# Nanobody mutations against a bacterial ParB/Sulfiredoxin domain-containing protein

The target was a ParB/Sulfiredoxin domain-containing protein from bacteria.

Target sequence: MEQKYQIGTISGKIIWDVEKIQKDISQYVIKEYNTFQLLEENPFYGNEQYAMSTDISIPLIVVELKKGKEKLIDGNHRLFKANKSGHKTIAAHYLSEEEHKKYIVEYDEKLYEKIVEEF

Starting nanobody, numbered sequentially along the chain: QVQLVESGGGSVQAGGSLRLSCAASGSTSNIQMLGWFRQAPGKEREGVAALYIPSGRTYYANSVKGRFTVSLDNAKNTVYLQMNSLKPEDTALYYCAALVYTDDGGRVFRLEWYWGQGTQVTVSA

The two are predicted to dock like this:
């Protein structure tokens, strides 16, 4: 189960090794998020029927791309279910800008900054 | 699968305008970005302009800001690139590209690129 998450812009992709994050997950604080707002900022494109079978008690994973800009990188299906089921808040592990970068596959600082600005 | 077909390329003199079109067909519901890349002879392919879906944000390379405009006609599944004030350095093969979210049974999330075959733009001095 080599789970990865990706975002992309015209300049390229950022790819997180989510499996590696999950092995370390106890190191990262849990924050509560407004479910509707988080889903608005991280729209769902997955299979809705499958999403309704997921366990929303498992915290999501959110990273700080830069000051004032966060991204959901795990739990897209759980977030969808929580919103559809009327849960107003949902828990997520939070990784700061410095913390999540070590999980980026083939990290390149200049490319990262360009993609984050474009995203 | 997503298929992209470009049109609208051609030759113009410096200062002129062209409008490129890219019709998207197939599985288009999961497109996260529609955009334009270009490749001049002897150079690496570079990003020109993009429209990010569903946010509606646009991106433009510094070399084209203020001159090029990307837009989307949802009814036709067609993205456009309006190119004004063209310069000889805009000469290139222009590619439409899509970045598409792939959901493998709801457990695997991947972004995959899809490319058109390209349309030539030539700008004479």
């Amino acid at each position: 189960m080599e789970q990865k998450y990706q975002i992309g812009t015209i300049s390229g992709k950022i790819i997180w090794d989510v499996e590696k994050i999950q092995k370390d997950i106890s190191q990262y604080v849990i924050k509560e998020y407004n479910t509707f707002q988080l889903l608005e900022e991280n729209p769902f494109y997955g299979n809705e029927q499958y999403a309704m079978s997921t366990d929303i008690s498992i915290p999501l994973i959110v990273v700080e791309l830069k000051k004032g800009k966060e991204k959901l990188i795990d739990g897209n299906h759980r977030l969808f279910k929580a919103n559809k089921s009327g849960h107003k808040t949902i828990a997520a592990h939070y990784l700061s800008e410095e913390e999540h970068k070590k999980y980026i596959v083939e990290y390149d600082e200049k490319l990262y900054e360009k993609i984050v600005e474009e995203f | 699968q997503v298929q992209l077909v470009e049109s609208g390329g051609g030759s113009v003199q410096a200062g002129g305008s062209l409008r490129l079109s890219c019709a998207a067909s197939g599985s288009t519901s999961n497109i996260q970005m529609l955009g334009w890349f270009r490749q001049a002879p002897g150079k690496e392919r570079e990003g020109v302009a993009a429209l990010y879906i569903p946010s509606g944000r646009t991106y433009y390379a510094n070399s084209v800001k203020g001159r090029f405009t990307v837009s989307l006609d949802n009814a036709k599944n067609t993205v456009y690139l309006q190119m004004n004030s063209l310069k000889p350095e805009d000469t290139a093969l222009y590619y439409c590209a899509a970045l598409v979210y792939t959901d493998d049974g709801g457990r695997v999330f991947r972004l995959e690129w899809y490319w058109g075959q390209g349309t030539q733009v030539t700008v004479s001095a």

All structures, and every call on whether a mutation helped, hurt or left binding alone, came from computation rather than measurement.

## CDR2 and CDR3 at target Y45 and the N-terminal strand

The first candidate combined Y59S in CDR2 with Y101M in CDR3. Y59 had rested against target E118, and Y101 against target Y45. The result was expected to be a stronger binder, and it became the parent, the design on which further mutations were built. S59 and M101 kept the same partners, although binder L111 lost its backbone hydrogen bonds to target Q6 and K13. A small serine and a flexible methionine may have fitted more easily than the rigid rings, but neither could be credited alone.

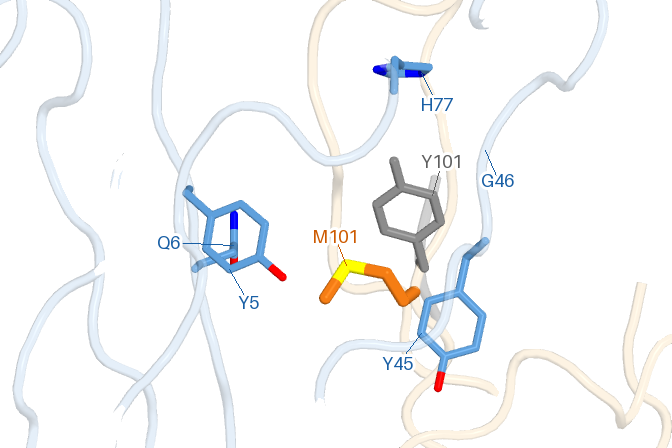
Y101M with the old side chain in gray, the new one in orange, and target residues including Y5, Q6 and Y45 in blue. Dashes in these pictures mark polar contacts in a single prediction; the discussion ignores those that don't recur across predictions.

Next came V108I in CDR3, where the valine only grazed target E2 and K4. Predicted binding was about the same, so the parent stayed. The isoleucine brushed target M1 and K4, and its extra carbon probably had little to bury at this edge of the interface.

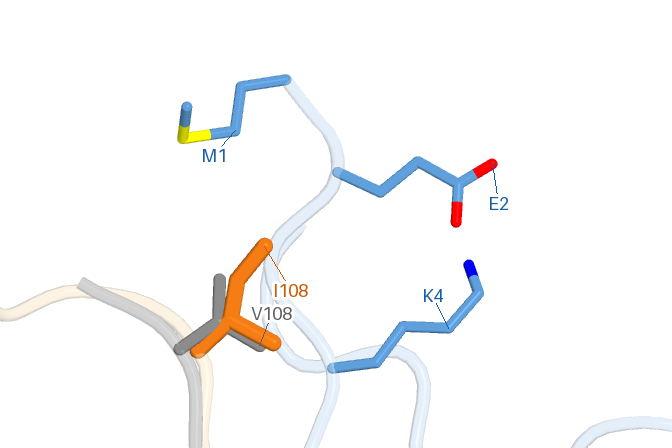
V108I beside target M1, E2 and K4.

A50P changed a CDR2 alanine that sat against target I10. This candidate was predicted to bind far more weakly and was dropped. No reliable complex emerged. Proline lacks a backbone NH and restricts the chain's shape, so it may have distorted the nanobody strand supporting target I10.

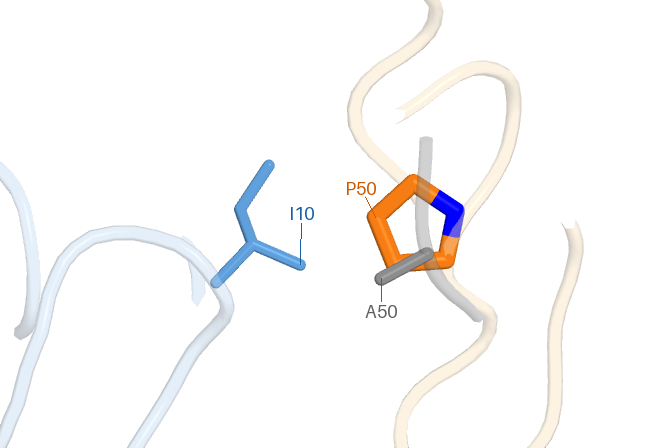
A50P next to target I10.

In CDR3, L111 lay along target Q6 and I7, and the next candidate carried L111I. It was expected to bind about as tightly as the parent and was not kept. I111 held both contacts, reached target K13 and formed a backbone hydrogen bond to target Q6. Either aliphatic shape apparently suited this strand, and the added contacts brought no clear benefit.

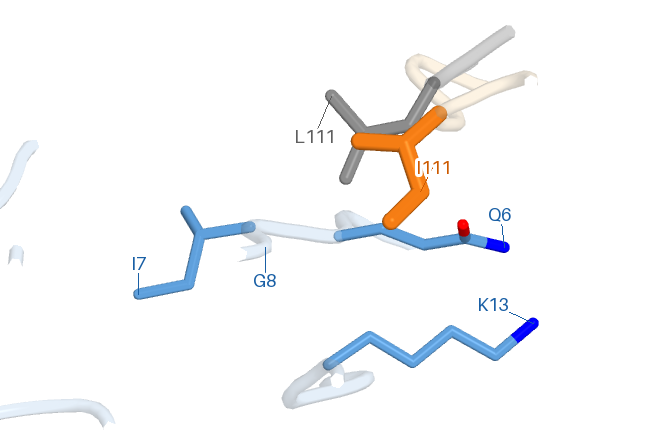
L111I with target Q6, I7, G8 and K13.

## Around the target's P43 to N47 loop

N30L in CDR1 was paired with D103K in CDR3. N30 had touched target Y45, while D103 lay against target G46 and hydrogen-bonded to target H77 and the backbone of target N47. The pair was expected to be a much weaker binder and was set aside, with no dependable pose to inspect. Lysine cannot accept hydrogen bonds through its side chain as aspartate does, which offered a plausible cause, though N30L may also have contributed.

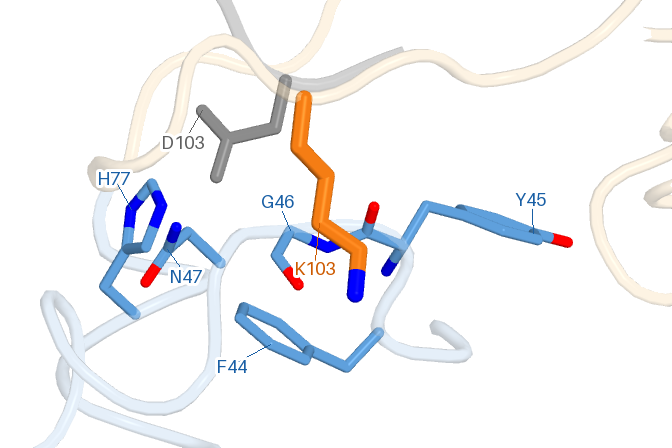
D103K laid onto the parent's pose, near target G46, N47 and H77.

Another candidate joined D103L to F109V, both in CDR3. Alongside the aspartate's polar contacts, the F109 ring had nestled among target Y5, G46, N76 and H77. Much weaker binding was predicted, and the parent was retained. The complex could not be modelled with confidence. Leucine offers no side-chain hydrogen bonds and valine covers much less surface than phenylalanine, so neighboring anchors may have been lost together.

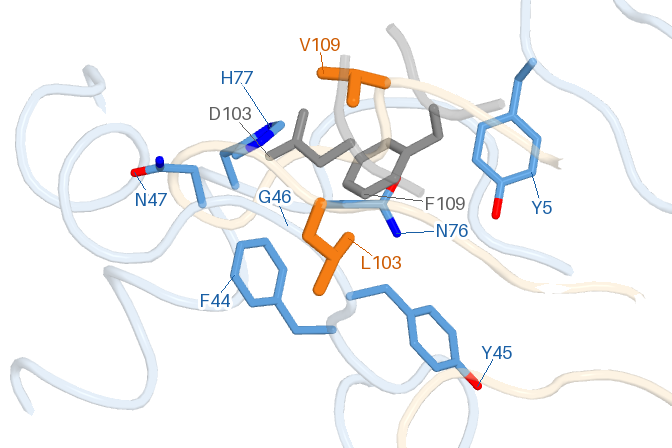
F109V and D103L laid onto the parent's pose, with target Y5, G46, N47, N76 and H77.

F109V was then combined with S59A, which removed the hydroxyl from the serine touching target E118. This candidate was predicted to bind more weakly than the parent and was not adopted. A59 still met target E118, and binder R57 gained contact with target F119, but V109 only skimmed target K4 and N76. Losing the ring's contacts was the likelier cause, although it was not isolated. The milder decline here also suggested that D103L had added to the previous candidate's loss.

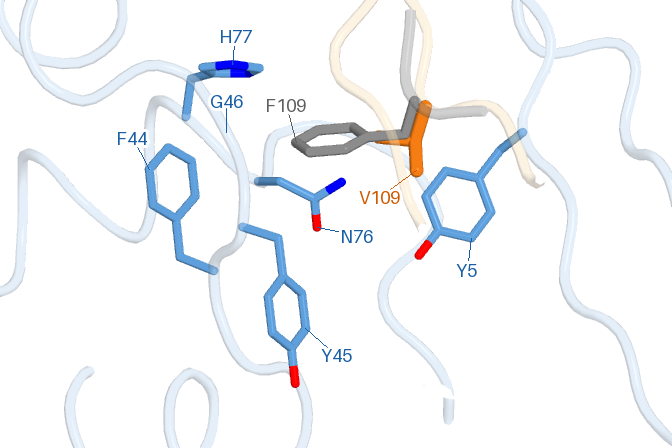
F109V among target Y5, G46, N76 and H77.

P54V replaced a CDR2 proline that leaned on target P43. Tighter binding was predicted, making this the new parent. V54 kept the contact with target P43, and over in CDR3, L111 regained its backbone hydrogen bond to target K13. Valine may have preserved a nonpolar contact while freeing the loop to settle differently, though the local contacts did not explain the gain.

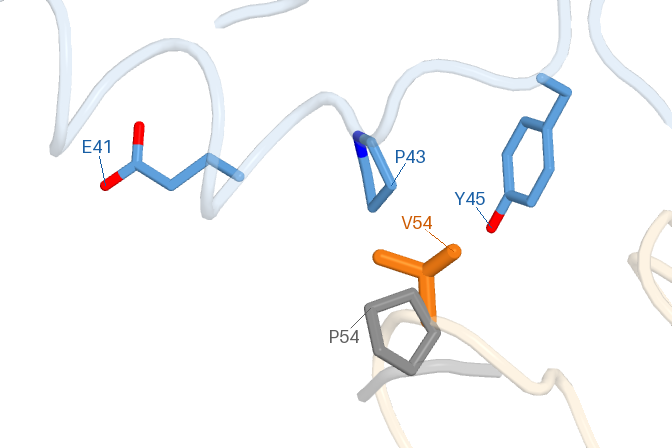
P54V near target E41, P43 and Y45.

On that background came R57N in CDR2 and D103E in CDR3. R57 had hydrogen-bonded to the backbone of target E117, but its positive charge sat close to that of target K69. D103 still engaged target G46, N47 and H77. The candidate was expected to be a stronger binder and took over as parent. Neutral N57 hydrogen-bonded to the backbone of target F119, while E103 preserved the aspartate's interactions and lay more closely against target N47. Relief of charge repulsion and the longer reach of glutamate were both plausible contributors.

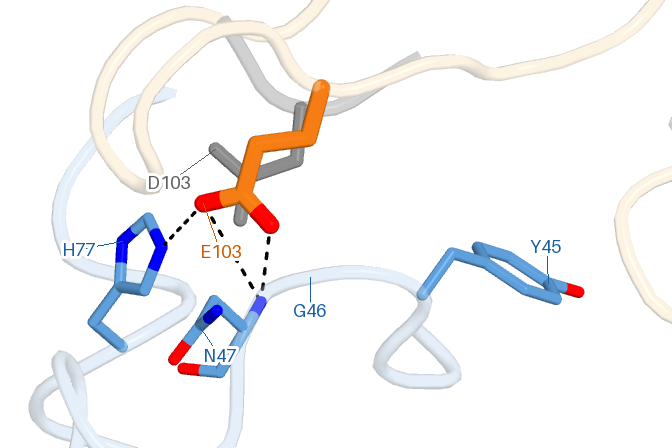
D103E with target Y45, G46, N47 and H77.

## Target I10 and the flanking contacts

A50H was tested with V108S. The alanine contacted target I10, whereas V108 had no consistent partner in this parent. The candidate was predicted to bind far more weakly and was discarded. It gave no trustworthy pose. Since position 108 was peripheral, the likelier explanation was that a bulky, polar histidine crowded target I10, though the pairing left that unproven.

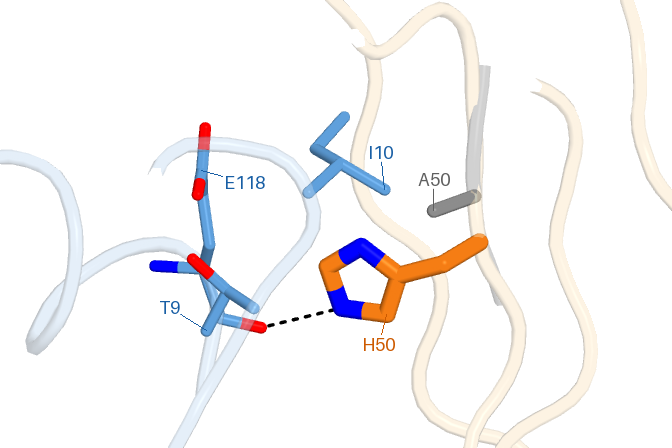
A50H beside target T9, I10 and E118.

The following candidate put prolines in CDR2 and CDR3 through A50P and F109P. These replaced the alanine at target I10 and the ring now surrounded by target F44, G46, N76 and H77. A much weaker binder was expected, so neither mutation went forward. No convincing complex was obtained. A50P alone had done the same to an earlier parent, so this result said little about F109P.

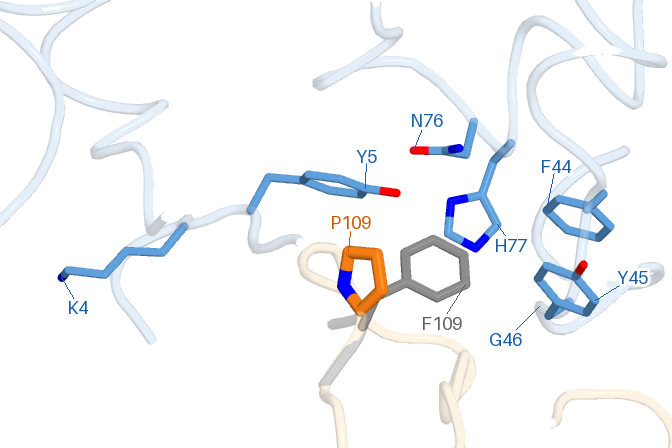
F109P laid onto the parent's pose, near target F44, G46, N76 and H77.

S59Y and M101Y restored the starting tyrosines in place of the serine at target E118 and the methionine at target Y45. The prediction was for weaker binding, and the parent stood. Y59 touched target I10 as well as E118. Y101 kept target Y45 and added hydrogen bonds to target Y5 and the backbone of target Q6, while binder V54 picked up target E41. However, binder M33 lost target T9, and binder A50 lost target I10. The rings may have gained their contacts by nudging the nanobody off this central patch, a reading consistent with the first candidate's outcome.

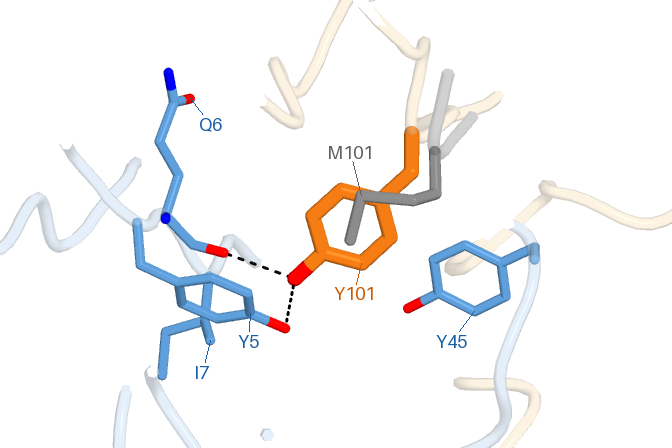
M101Y with target Y5, Q6, I7 and Y45.

A50P was also tried alone on the current parent, again replacing the methyl group facing target I10. It was predicted to bind much more weakly and was left behind. Once more the binding mode was unresolved, which suggested that the changes elsewhere had done nothing to accommodate a proline here.

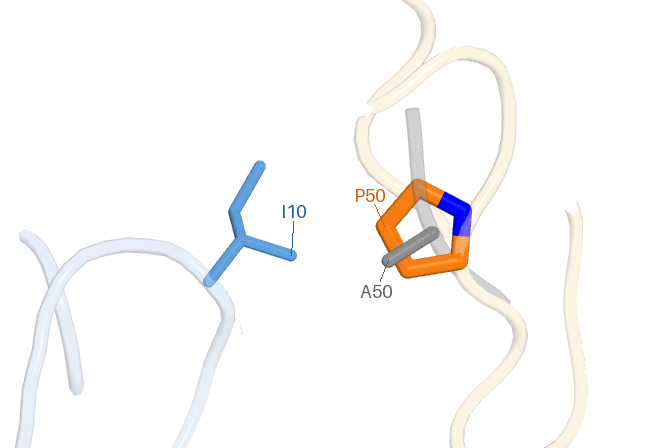
A50P at target I10.

## CDR contacts with target Y45 and both chain ends

N30L was next paired with S55I in CDR2. N30 rested on target Y45, and S55 made only a glancing contact with target F119. This combination was expected to be a far weaker binder and was not retained. Without a credible pose, the cause stayed uncertain. Both mutations put greasy side chains in place of small polar ones, which could have disturbed the loops. N30L had now appeared in two much weaker predictions, but never alone.

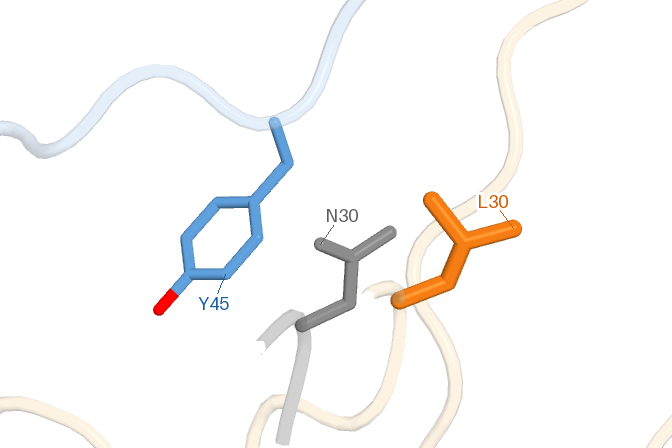
N30L next to target Y45.

Y52W enlarged a CDR2 tyrosine that lay against target T9 and E118 and hydrogen-bonded to the backbone of target I10. Predicted binding became much weaker, so the tyrosine stayed. The candidate could not be placed reliably on the target. Tryptophan is wider and lacks the hydroxyl, so it probably could not reproduce the fit and the hydrogen bond together.

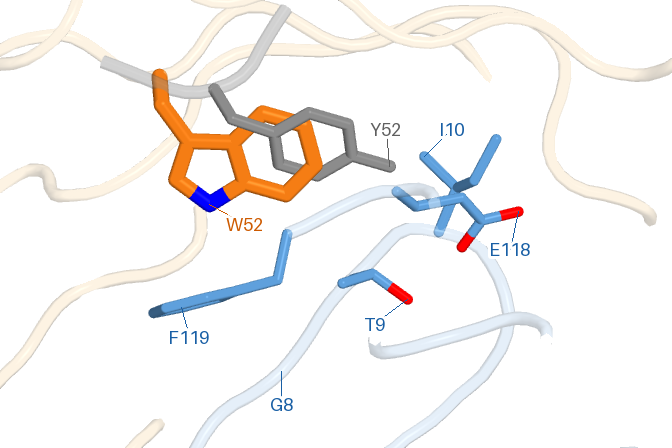
Y52W with target T9, I10 and E118.

L99Y changed the CDR3 leucine lying over target G8. The candidate was expected to be a weaker binder and was passed over. Y99 still covered target G8, but binder L111 lost its backbone hydrogen bond to target K13. Glycine lets a partner approach the strand closely, and the longer ring may have held CDR3 slightly away from it.

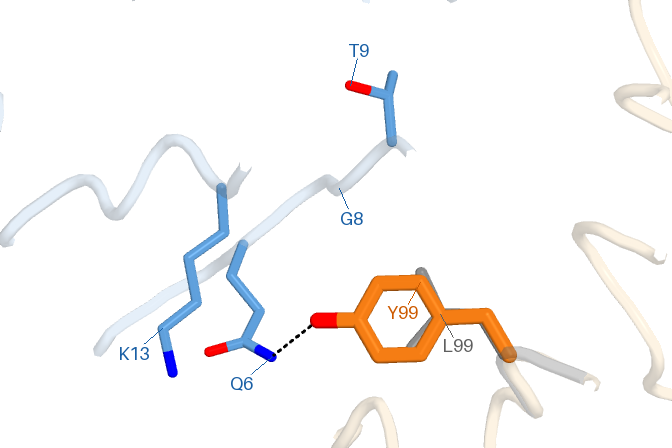
L99Y near target Q6, G8, T9 and K13.

R110Q removed a positive charge from a CDR3 position with no lasting contact to the target. Binding was predicted to be essentially unchanged, and the parent was kept. Q110 just reached target Q6. The side chain seemed to contribute little, despite sitting between the interface residues F109 and L111.

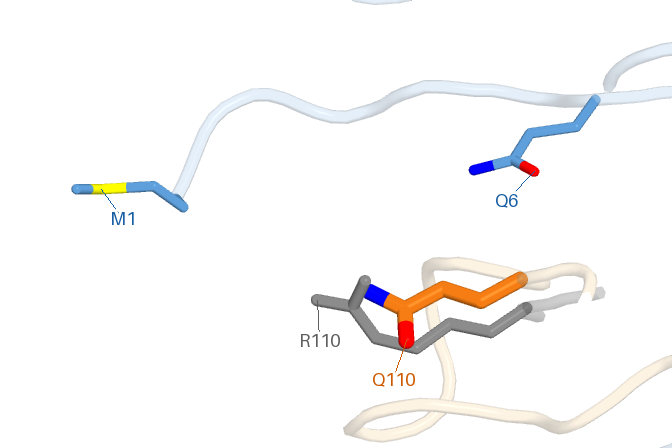
R110Q with target M1 and Q6.

N57Q lengthened the CDR2 amide that hydrogen-bonded to the backbone of target F119. This candidate was predicted to bind far more weakly and was not taken up. Q57 made the same hydrogen bond, so the contacts did not explain the loss. Length alone was also an unconvincing reason, since earlier parents had carried the longer arginine here.

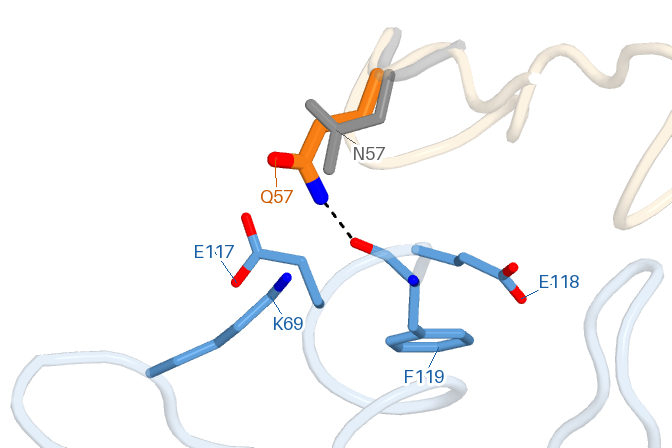
N57Q near target K69, E117, E118 and F119.

## What the target wanted from a binder

The best design was the parent carrying P54V, R57N, Y59S, Y101M and D103E. It was predicted to bind far more tightly than the starting nanobody, and its interface was modelled with confidence.

Final sequence: QVQLVESGGGSVQAGGSLRLSCAASGSTSNIQMLGWFRQAPGKEREGVAALYIVSGNTSYANSVKGRFTVSLDNAKNTVYLQMNSLKPEDTALYYCAALVMTEDGGRVFRLEWYWGQGTQVTVSA

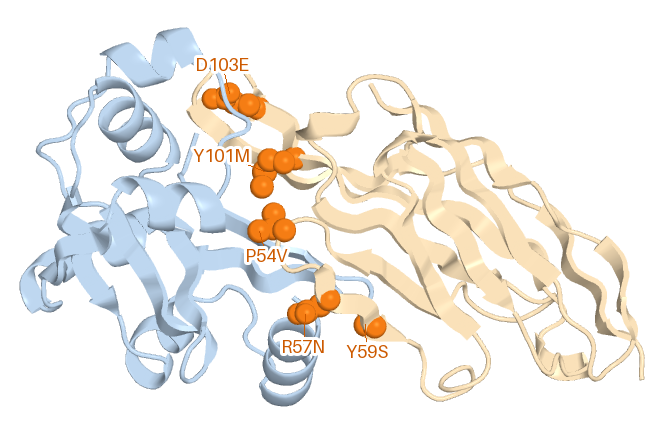
The final complex, with the target in pale blue, the binder in pale orange and side chains that differ from the start as orange spheres.

The predictions favored a close fit around target G8, T9 and I10. On the binder, that meant alanine at 50, tyrosine at 52 and leucine at 99, with M33 and framework F37 also covering target I10. L111 lay along the same stretch of target, and isoleucine served about equally well there.

At the target's P43 to N47 loop and nearby H77, the favored binder residues were valine at 54, methionine at 101, an acidic side chain at 103 and phenylalanine at 109, with N30 and Q32 also meeting target Y45. Near the target's C-terminus, the predictions favored asparagine at 57 and serine at 59. Of these preferences, only those at 54 and 57 had support from single mutations. The peripheral positions 108 and 110 tolerated V108I and R110Q.

The predictions argued against proline at 50, larger side chains at 52 and 99, and glutamine at 57. With less certainty, because the mutations came in pairs, they also disfavored histidine at 50, lysine or leucine at 103, valine at 109, tyrosines at 59 and 101 together, and hydrophobic replacements at 30 and 55. Across these candidates, preserving the snug fit at target I10 appeared to matter more than collecting extra contacts around it.